Fitting an antibody to an acyl carrier protein

The binder covers a mostly helical surface of the acyl carrier protein from Paenibacillus chitinolyticus, where methionines and branched hydrophobic residues lie among acidic side chains. All structures here, and every gain or loss in binding, are computed estimates rather than measurements.

Target sequence: MGSEQVAAAVRDILGRIKRLDKPVEPDRNLIEYGYDSMNIMQLIVDLEIHFGIAFPEEQLLTSNFSTIDSIVSLIEAGLNK

Starting antibody Fv: VH: QVQLVQSGAEVKKPGSSVKVSCKASGGSLRFAAISWVRQAPGQGLEWMGWIFPLFDTTNYAQKFQGRVIITADESSNTAYMELNSLKSEDTAVYYCAKNFDDGGSFSAILLEGALDIWGQGTMVTVSS VL: DIVLTQTPLSLPVSLGDQASISCRSSQSLLYSNGKTYLHWYLQKPGQSPKLLIYKVSNRASGVPDRFSGSGSGTDFTLKISRVEAEDLGVYFCSQALYGFTVTFGAGTKLELK

Predicted structure:
Amino acid sequence: MGSEQVAAAVRDILGRIKRLDKPVEPDRNLIEYGYDSMNIMQLIVDLEIHFGIAFPEEQLLTSNFSTIDSIVSLIEAGLNK
Amino acid sequence: QVQLVQSGAEVKKPGSSVKVSCKASGGSLRFAAISWVRQAPGQGLEWMGWIFPLFDTTNYAQKFQGRVIITADESSNTAYMELNSLKSEDTAVYYCAKNFDDGGSFSAILLEGALDIWGQGTMVTVSS
Amino acid sequence: DIVLTQTPLSLPVSLGDQASISCRSSQSLLYSNGKTYLHWYLQKPGQSPKLLIYKVSNRASGVPDRFSGSGSGTDFTLKISRVEAEDLGVYFCSQALYGFTVTFGAGTKLELK
């Protein structure tokens, strides 16, 4: 699965969690779009289920799930294992 | 094998606060969901909230929102539940409980919500 | 919010009887991953609750074969094939699927006739 397909799925999941007026910029922190800590926990759950991956404990850092770019990198690492 | 040991029984006056501790041994609370559940005498189980210490994130039952504060201290491997503005109907046994850990993922911990390891309970009596 | 309704609230038995306890959820507990998130606990007199069965039918460690769980969607059953004295207590069903909040049924007291 290529990076564009991963990013598209991530955006779809983000949109289901919270309705947005504009697209999330890939390097902007999700908190700027109103995603709170519970939204991020829901995001992590939905990412694991959608991609069939399990994020290892050492990757479960707030900064790792703060932007689309960082999320895509984590997912690609998990899929290549 | 994780064990949870809670602080001792407390007698409180209405309007005061109580803070119950829940110390873990045999495993870290860091990658765990720790719930607080209470049981009034002769009554069923009532979930109050949980904390996921890795993200320092809490989720509270609507009934307790604004009165309950759940925290964790990683250095002492201890979770705490503080209940403010106590009333006589807050008289109950208070339990801490840890998520079922089947070698599971983040999603398994949060989505399943099964509580495998329970503390011994702490009786809190609110009387004037 | 999810409501879990247990029946009966009290179940008098003789030792050696079969026992059957029902839990009904106001919404389906089947998640999009094909798994169903309904759990059972036993609280013996004077003790903390103990996880008995998770995800409908999986026995927790150390739980005897006489305990079995079944059901799907909204309707679930816990069965005890032959009740022993150590099985007496209050049984609770539980879920945490929606909103990451934990819900318990009101409990079913299994007690001697």

H: marks the antibody's heavy chain and L: its light chain, each numbered sequentially. Residues without a prefix belong to the target. Each step mutates the best design so far, initially the starting antibody.

What happens with H:Phe31Asp, H:Leu54Phe, H:Ser105Thr and H:Leu111Phe? H:Phe31 rests against Glu57 and Leu60, H:Leu54 meets Leu60, H:Ser105 grazes Glu48 and Ala54, and H:Leu111 brushes Ile49. This step is predicted to impair binding severely and is discarded. No reliable pose emerges, so the cause is uncertain, though aspartate near Glu57 could be repelled.

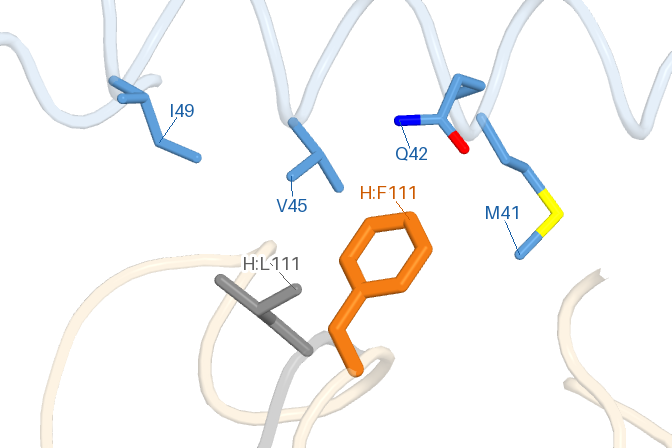
H:Leu111Phe near Met41, Gln42, Val45 and Ile49, with the old side chain gray, the new one orange and target residues blue. These views use one predicted model apiece and draw its polar contacts as dashes; the text goes by what most predictions agree on, which may be fewer bonds.

What about H:Ala32Ser and L:Gly99His, in CDR-H1 and CDR-L3? Neither original residue keeps steady contact with the target. The pair is predicted to improve binding and is carried forward. H:Ser32 still makes no steady contact and L:His99 only grazes Met38, which hardly explains the gain.

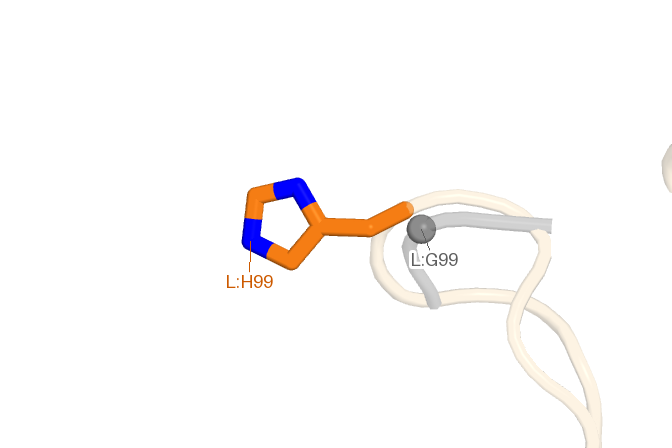
L:Gly99His, with no target residue close enough to be drawn.

How do H:Phe52Met, H:Phe55Tyr, H:Leu111Phe and L:Tyr31His fare? H:Phe52 touches Met41, H:Phe55 spans Met41, Ile44, Leu60 and Leu61, and H:Leu111 meets Val45 and Ile49. L:Tyr31 hydrogen-bonds to Gln42 and Asp46 and leans on Ile49. Binding is predicted to be greatly impaired, and the set is dropped. Without a dependable pose, one can only suspect that a hydroxyl suits the hydrophobic patch poorly or that histidine cannot match tyrosine's reach.

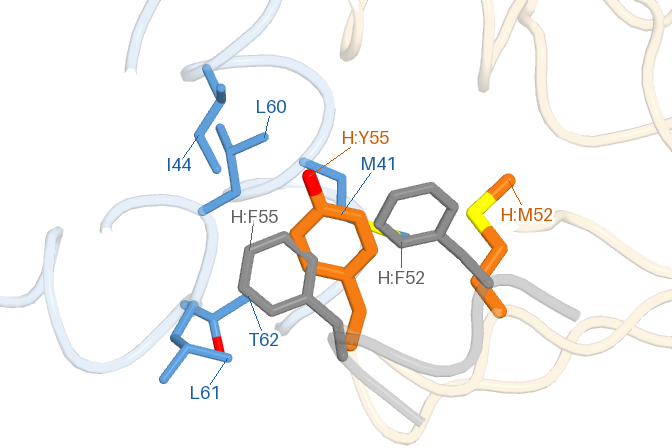
H:Phe55Tyr and H:Phe52Met beside Met41, Ile44, Leu60, Leu61 and Thr62.

What follows from H:Phe100Tyr, H:Ser105Thr, H:Leu110Ile and H:Gly113Ala, all in CDR-H3? H:Ser105 skims Glu48 and Ala54, H:Leu110 covers Met41 and Val45, and the other two have no steady contact. Together they are predicted to improve binding, giving a new best design so far. H:Thr105 settles against Ala54 and H:Ile110 keeps leucine's partners, although L:Phe100 loses Val45. H:Tyr100 and H:Ala113 remain off the interface. Threonine's added methyl or a stiffer loop may help, but no mutation can be credited individually.

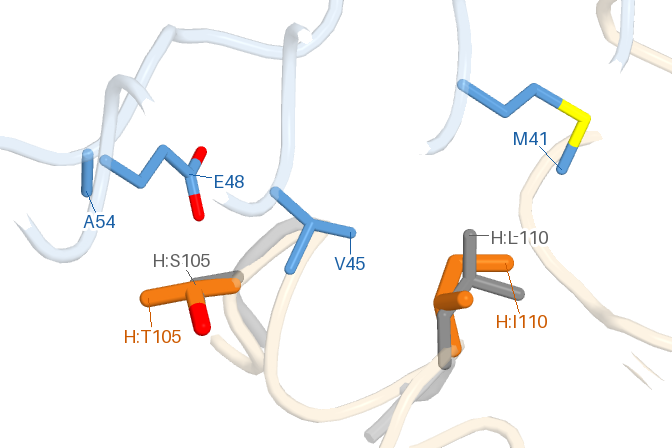
H:Leu110Ile and H:Ser105Thr with Met41, Val45, Glu48 and Ala54.

What do H:Leu54Ile and L:Ser32Thr do? H:Leu54, in CDR-H2, lies against Leu60, while L:Ser32 has no steady partner. They are predicted to impair binding and are not kept. H:Ile54 only brushes Leu60 and L:Thr32 grazes Ile49, though H:Thr57 gains a hydrogen bond to Ser37. Isoleucine branches closer to the backbone and may fit here less well.

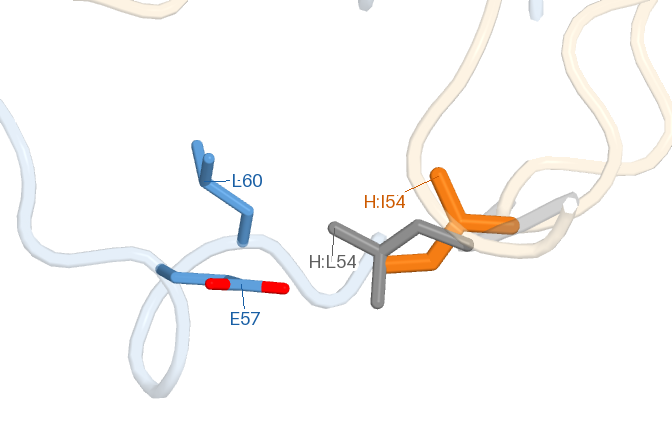
H:Leu54Ile near Glu57 and Leu60.

How does the design respond to H:Leu54Phe, H:Phe55Met, H:Ser107Thr and L:Phe100Trp? H:Leu54 meets Leu60, and H:Phe55 covers Met41, Ile44, Leu60, Leu61 and Thr62. H:Ser107 touches Val45 and Ile49 and hydrogen-bonds to Glu48 through backbone and side chain. L:Phe100 contacts Met38, Met41 and Gln42. A large impairment of binding is predicted, so the mutations are dropped. H:Phe54 adds Leu61 and L:Trp100 hydrogen-bonds to Gln42, but H:Met55 reaches only Ile40 and Met41. H:Thr107 and H:Ile110 lose Val45, and L:Tyr31 loses its bond to Asp46. These losses probably outweigh the additions.

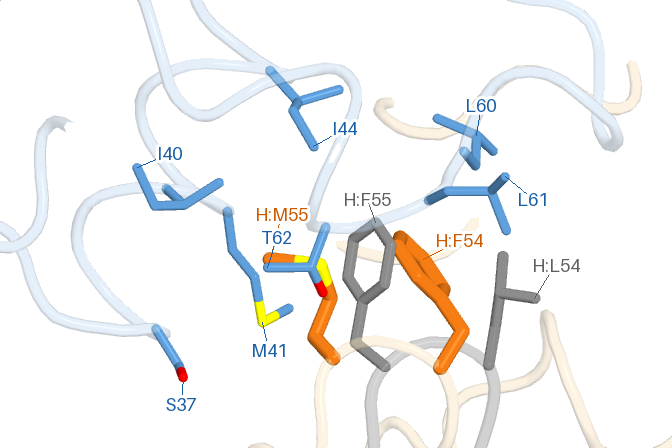
H:Phe55Met and H:Leu54Phe among Ile40, Met41, Ile44, Leu60 and Leu61.

What comes of the smaller side chains in H:Phe55Leu, H:Ile110Val, H:Leu111Val and L:Phe100Ile? H:Phe55 spans the patch from Met41 to Thr62, H:Ile110 and H:Leu111 share Val45, and H:Ile110 and L:Phe100 both reach Met41. The step is predicted to impair binding sharply and is set aside. H:Leu55 retains only Leu60, and H:Val110 and L:Ile100 also lose Met41. Hydrophobic character seems insufficient without the size to cover this methionine.

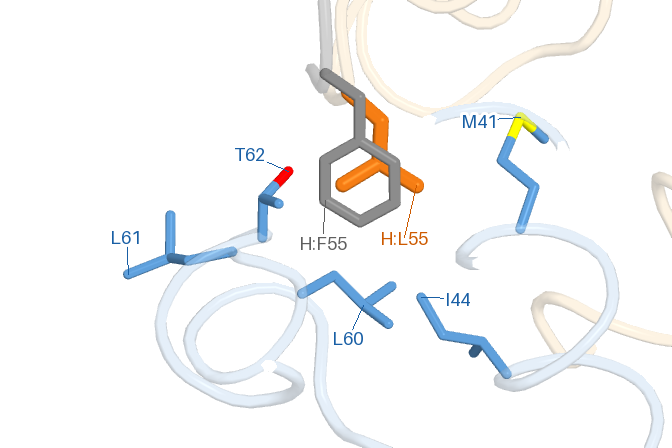
H:Phe55Leu facing Met41, Ile44, Leu60, Leu61 and Thr62.

And H:Phe31Tyr, H:Asn59Gln, H:Phe106Thr and L:Phe100Trp? H:Phe31 touches Glu57, H:Asn59 meets Met38, H:Phe106 bridges Met41, Ile44, Val45 and Leu60, and L:Phe100 lies along Met38, Met41 and Gln42. Predicted binding is heavily impaired, and none is retained. H:Tyr31 and H:Gln59 keep their partners, but H:Thr106 holds only Ile44. L:Trp100 trades Met41 for Val45 and bonds to Gln42, while L:Tyr31 again loses Asp46. Removing the central H:Phe106 ring is a likely cost.

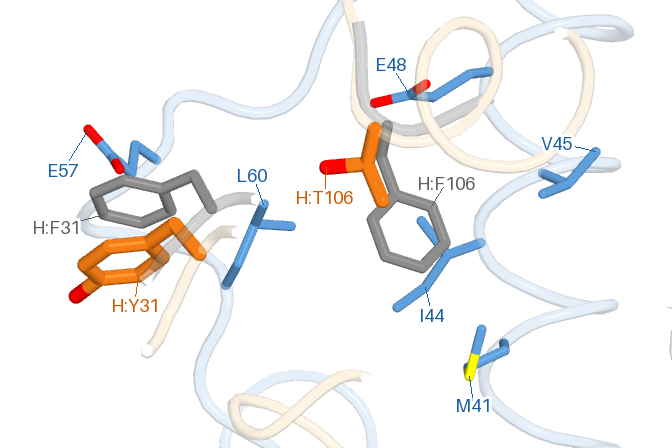
H:Phe106Thr and H:Phe31Tyr with Met41, Ile44, Val45, Glu57 and Leu60.

Where do H:Phe52Leu, H:Thr105His, H:Ile110Tyr and L:Tyr31Ser lead? The original heavy-chain residues cover Met41, Ala54 and Val45, while L:Tyr31 engages Gln42, Asp46 and Ile49. This combination is predicted to impair binding greatly and is abandoned. H:Leu52 and H:His105 keep their contacts, but H:Tyr110 loses Val45 and L:Ser31 has no steady partner. Serine is presumably too short to place its hydroxyl where tyrosine does.

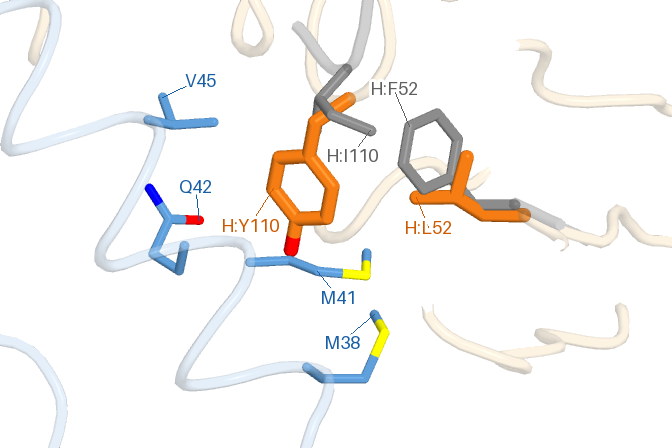
H:Ile110Tyr and H:Phe52Leu near Met38, Met41, Gln42 and Val45.

What is the effect of H:Asn59Pro, H:Tyr100Ile, H:Ser107Glu and L:Tyr31Gln? H:Asn59 touches Met38, H:Tyr100 has no steady contact, H:Ser107 bonds to Glu48, and L:Tyr31 to Gln42 and Asp46. The prediction is severely impaired binding, so the best design so far stands. H:Pro59 still meets Met38, but L:Gln31 disengages and H:Glu107 keeps only the backbone bond to Glu48. Glutamate replaces a hydrogen-bond donor with a like charge, which probably suits this acidic spot poorly.

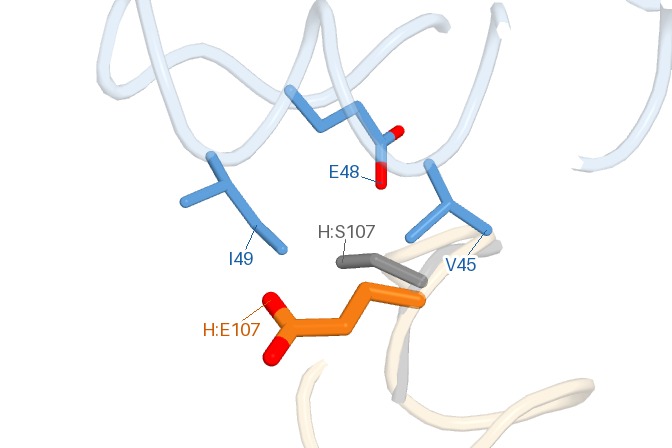
H:Ser107Glu beside Val45, Glu48 and Ile49.

What if H:Phe31Asn and H:Leu54Ile accompany the reversions H:Thr105Ser and H:Ile110Leu? The outgoing residues touch Glu57, Leu60, Ala54, and Met41 with Val45, respectively. The set is predicted to impair binding substantially and is dropped. H:Ser105 loosens its contact with Ala54, but the others keep their partners, leaving the size of the loss unexplained.

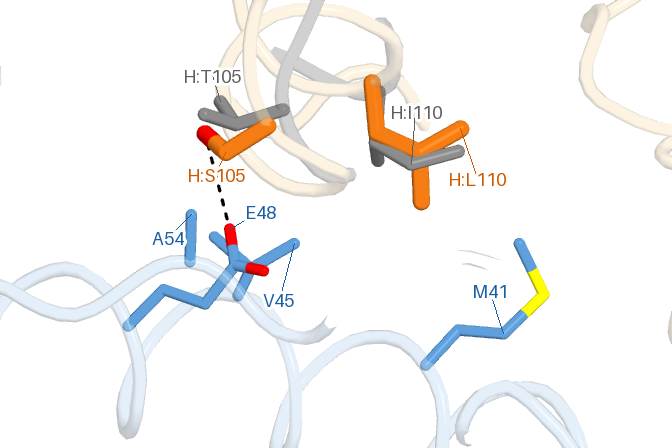
H:Ile110Leu and H:Thr105Ser with Met41, Val45, Glu48 and Ala54.

How do H:Phe31Tyr, H:Phe52Trp, H:Leu54Lys and H:Phe55Trp perform? The first three positions meet Glu57, Met41 and Leu60 in turn, and H:Phe55 covers its broad hydrophobic patch. Binding is predicted to be impaired, and they are not adopted. H:Tyr31 adds Leu60, H:Trp52 adds Met38, and H:Lys54 exchanges Leu60 for a salt bridge with Glu57. However, H:Trp55 keeps only Met41, which H:Trp50 and H:Ile110 lose. The bulkier rings may disturb the fit more than the salt bridge repays.

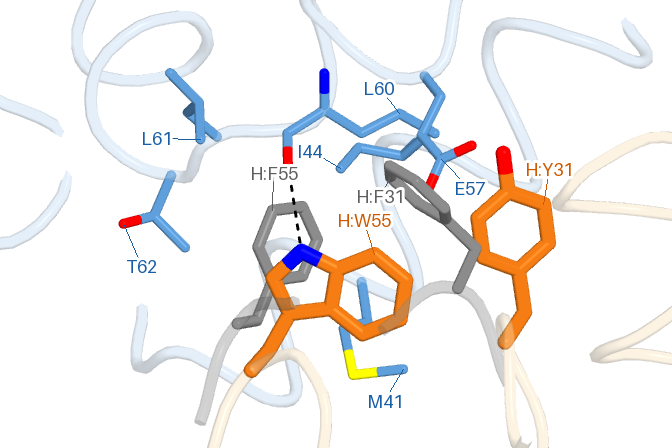
H:Phe55Trp and H:Phe31Tyr near Met41, Ile44, Glu57, Leu60 and Leu61.

What results from pairing H:Leu54Ile with H:Gly103Asp? H:Leu54 rests on Leu60, and H:Gly103 has no steady contact. The pair is predicted to impair binding and is discarded. H:Ile54 keeps Leu60, H:Asp103 finds no partner, and H:Thr57 bonds to Ser37, but L:Tyr31 loses its bond to Gln42. That loss, or added negative charge near an acidic surface, may contribute.

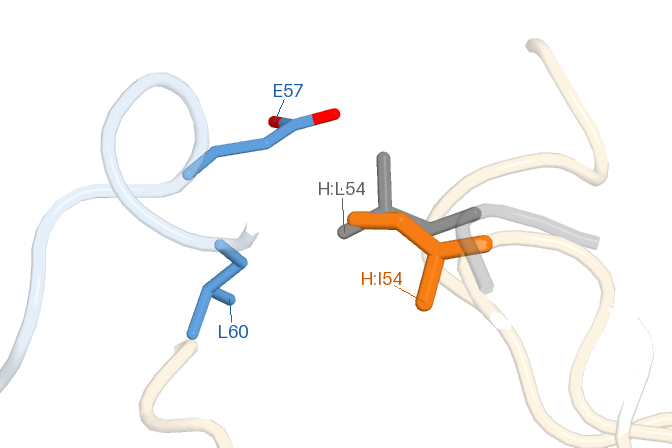
H:Leu54Ile alongside Glu57 and Leu60.

And if H:Leu54Ile comes with L:Val102Ile? H:Leu54 contacts Leu60, while L:Val102 lies off the interface. Impaired binding is predicted, and neither is kept. The contacts are unchanged and offer no explanation. Every variant carrying H:Ile54 falls behind, suggesting that leucine fits better, although this mutation is never tested alone.

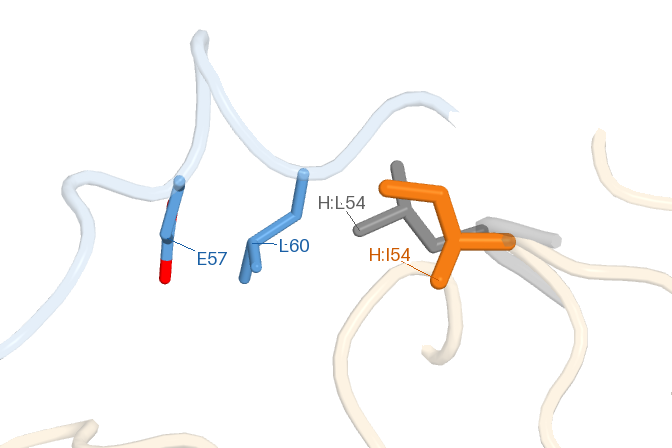
H:Leu54Ile with the target's Glu57 and Leu60.

What do H:Phe31Asn, H:Ser107Thr, H:Ile110Arg and L:Asn33Tyr bring? H:Phe31 touches Glu57, H:Ser107 bonds to Glu48, H:Ile110 covers Met41 and Val45, and L:Asn33 meets Ile49. They are predicted to impair binding greatly and are left out. The pose shifts, with new hydrogen bonds from H:Asn31 to Glu57 and from L:Tyr33 to Arg16 and His50. Meanwhile H:Arg110 disengages, H:Thr107 loses the side-chain bond to Glu48, and H:Phe106 leaves Met41 and Ile44. New bonds at the rim apparently cannot offset a disrupted hydrophobic center.

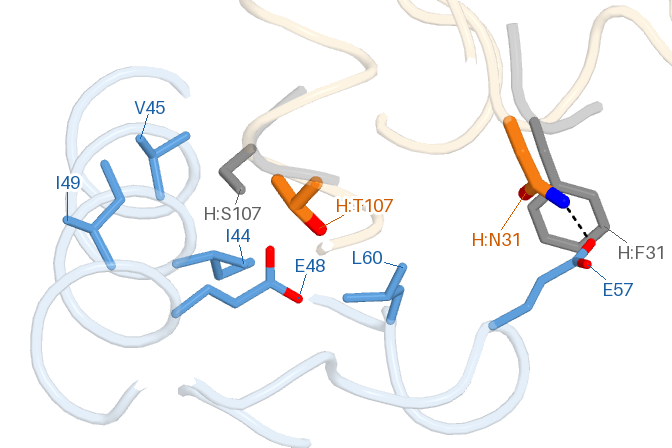
H:Ser107Thr and H:Phe31Asn with Ile44, Val45, Glu48, Ile49 and Glu57.

The best design overall carries H:Ala32Ser, H:Phe100Tyr, H:Ser105Thr, H:Leu110Ile, H:Gly113Ala and L:Gly99His. It is predicted to bind better than the start, with moderate confidence in the modelled interface.

Final sequence: VH: QVQLVQSGAEVKKPGSSVKVSCKASGGSLRFSAISWVRQAPGQGLEWMGWIFPLFDTTNYAQKFQGRVIITADESSNTAYMELNSLKSEDTAVYYCAKNYDDGGTFSAIILEAALDIWGQGTMVTVSS VL: DIVLTQTPLSLPVSLGDQASISCRSSQSLLYSNGKTYLHWYLQKPGQSPKLLIYKVSNRASGVPDRFSGSGSGTDFTLKISRVEAEDLGVYFCSQALYHFTVTFGAGTKLELK

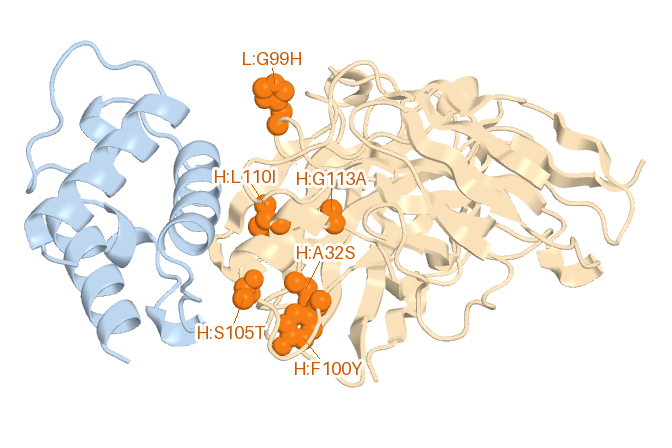
The final complex, with the target pale blue, the binder pale orange and side chains that differ from the start as orange spheres.

What does this target want from a binder? The predictions favor broad hydrophobic coverage of Met38, Met41, Ile44, Val45 and Leu60. Phenylalanines at H:52, H:55, H:106 and L:100 supply it alongside H:Trp50, with leucines at H:54 and H:111 and isoleucine at H:110. At the edge, they favor H:Phe31 against Glu57, H:Thr105 against Ala54, a small hydroxyl at H:107 for Glu48, and the long tyrosine at L:31 for Gln42 and Asp46.

They argue against shrinking or enlarging the central rings, putting charge at H:110, facing the target's acids with more acids, or trading central packing for peripheral polar contacts. Since mutations always come in groups, these preferences are inferences. Both predicted gains leave the contacting aromatic residues in place and make mostly modest changes around them.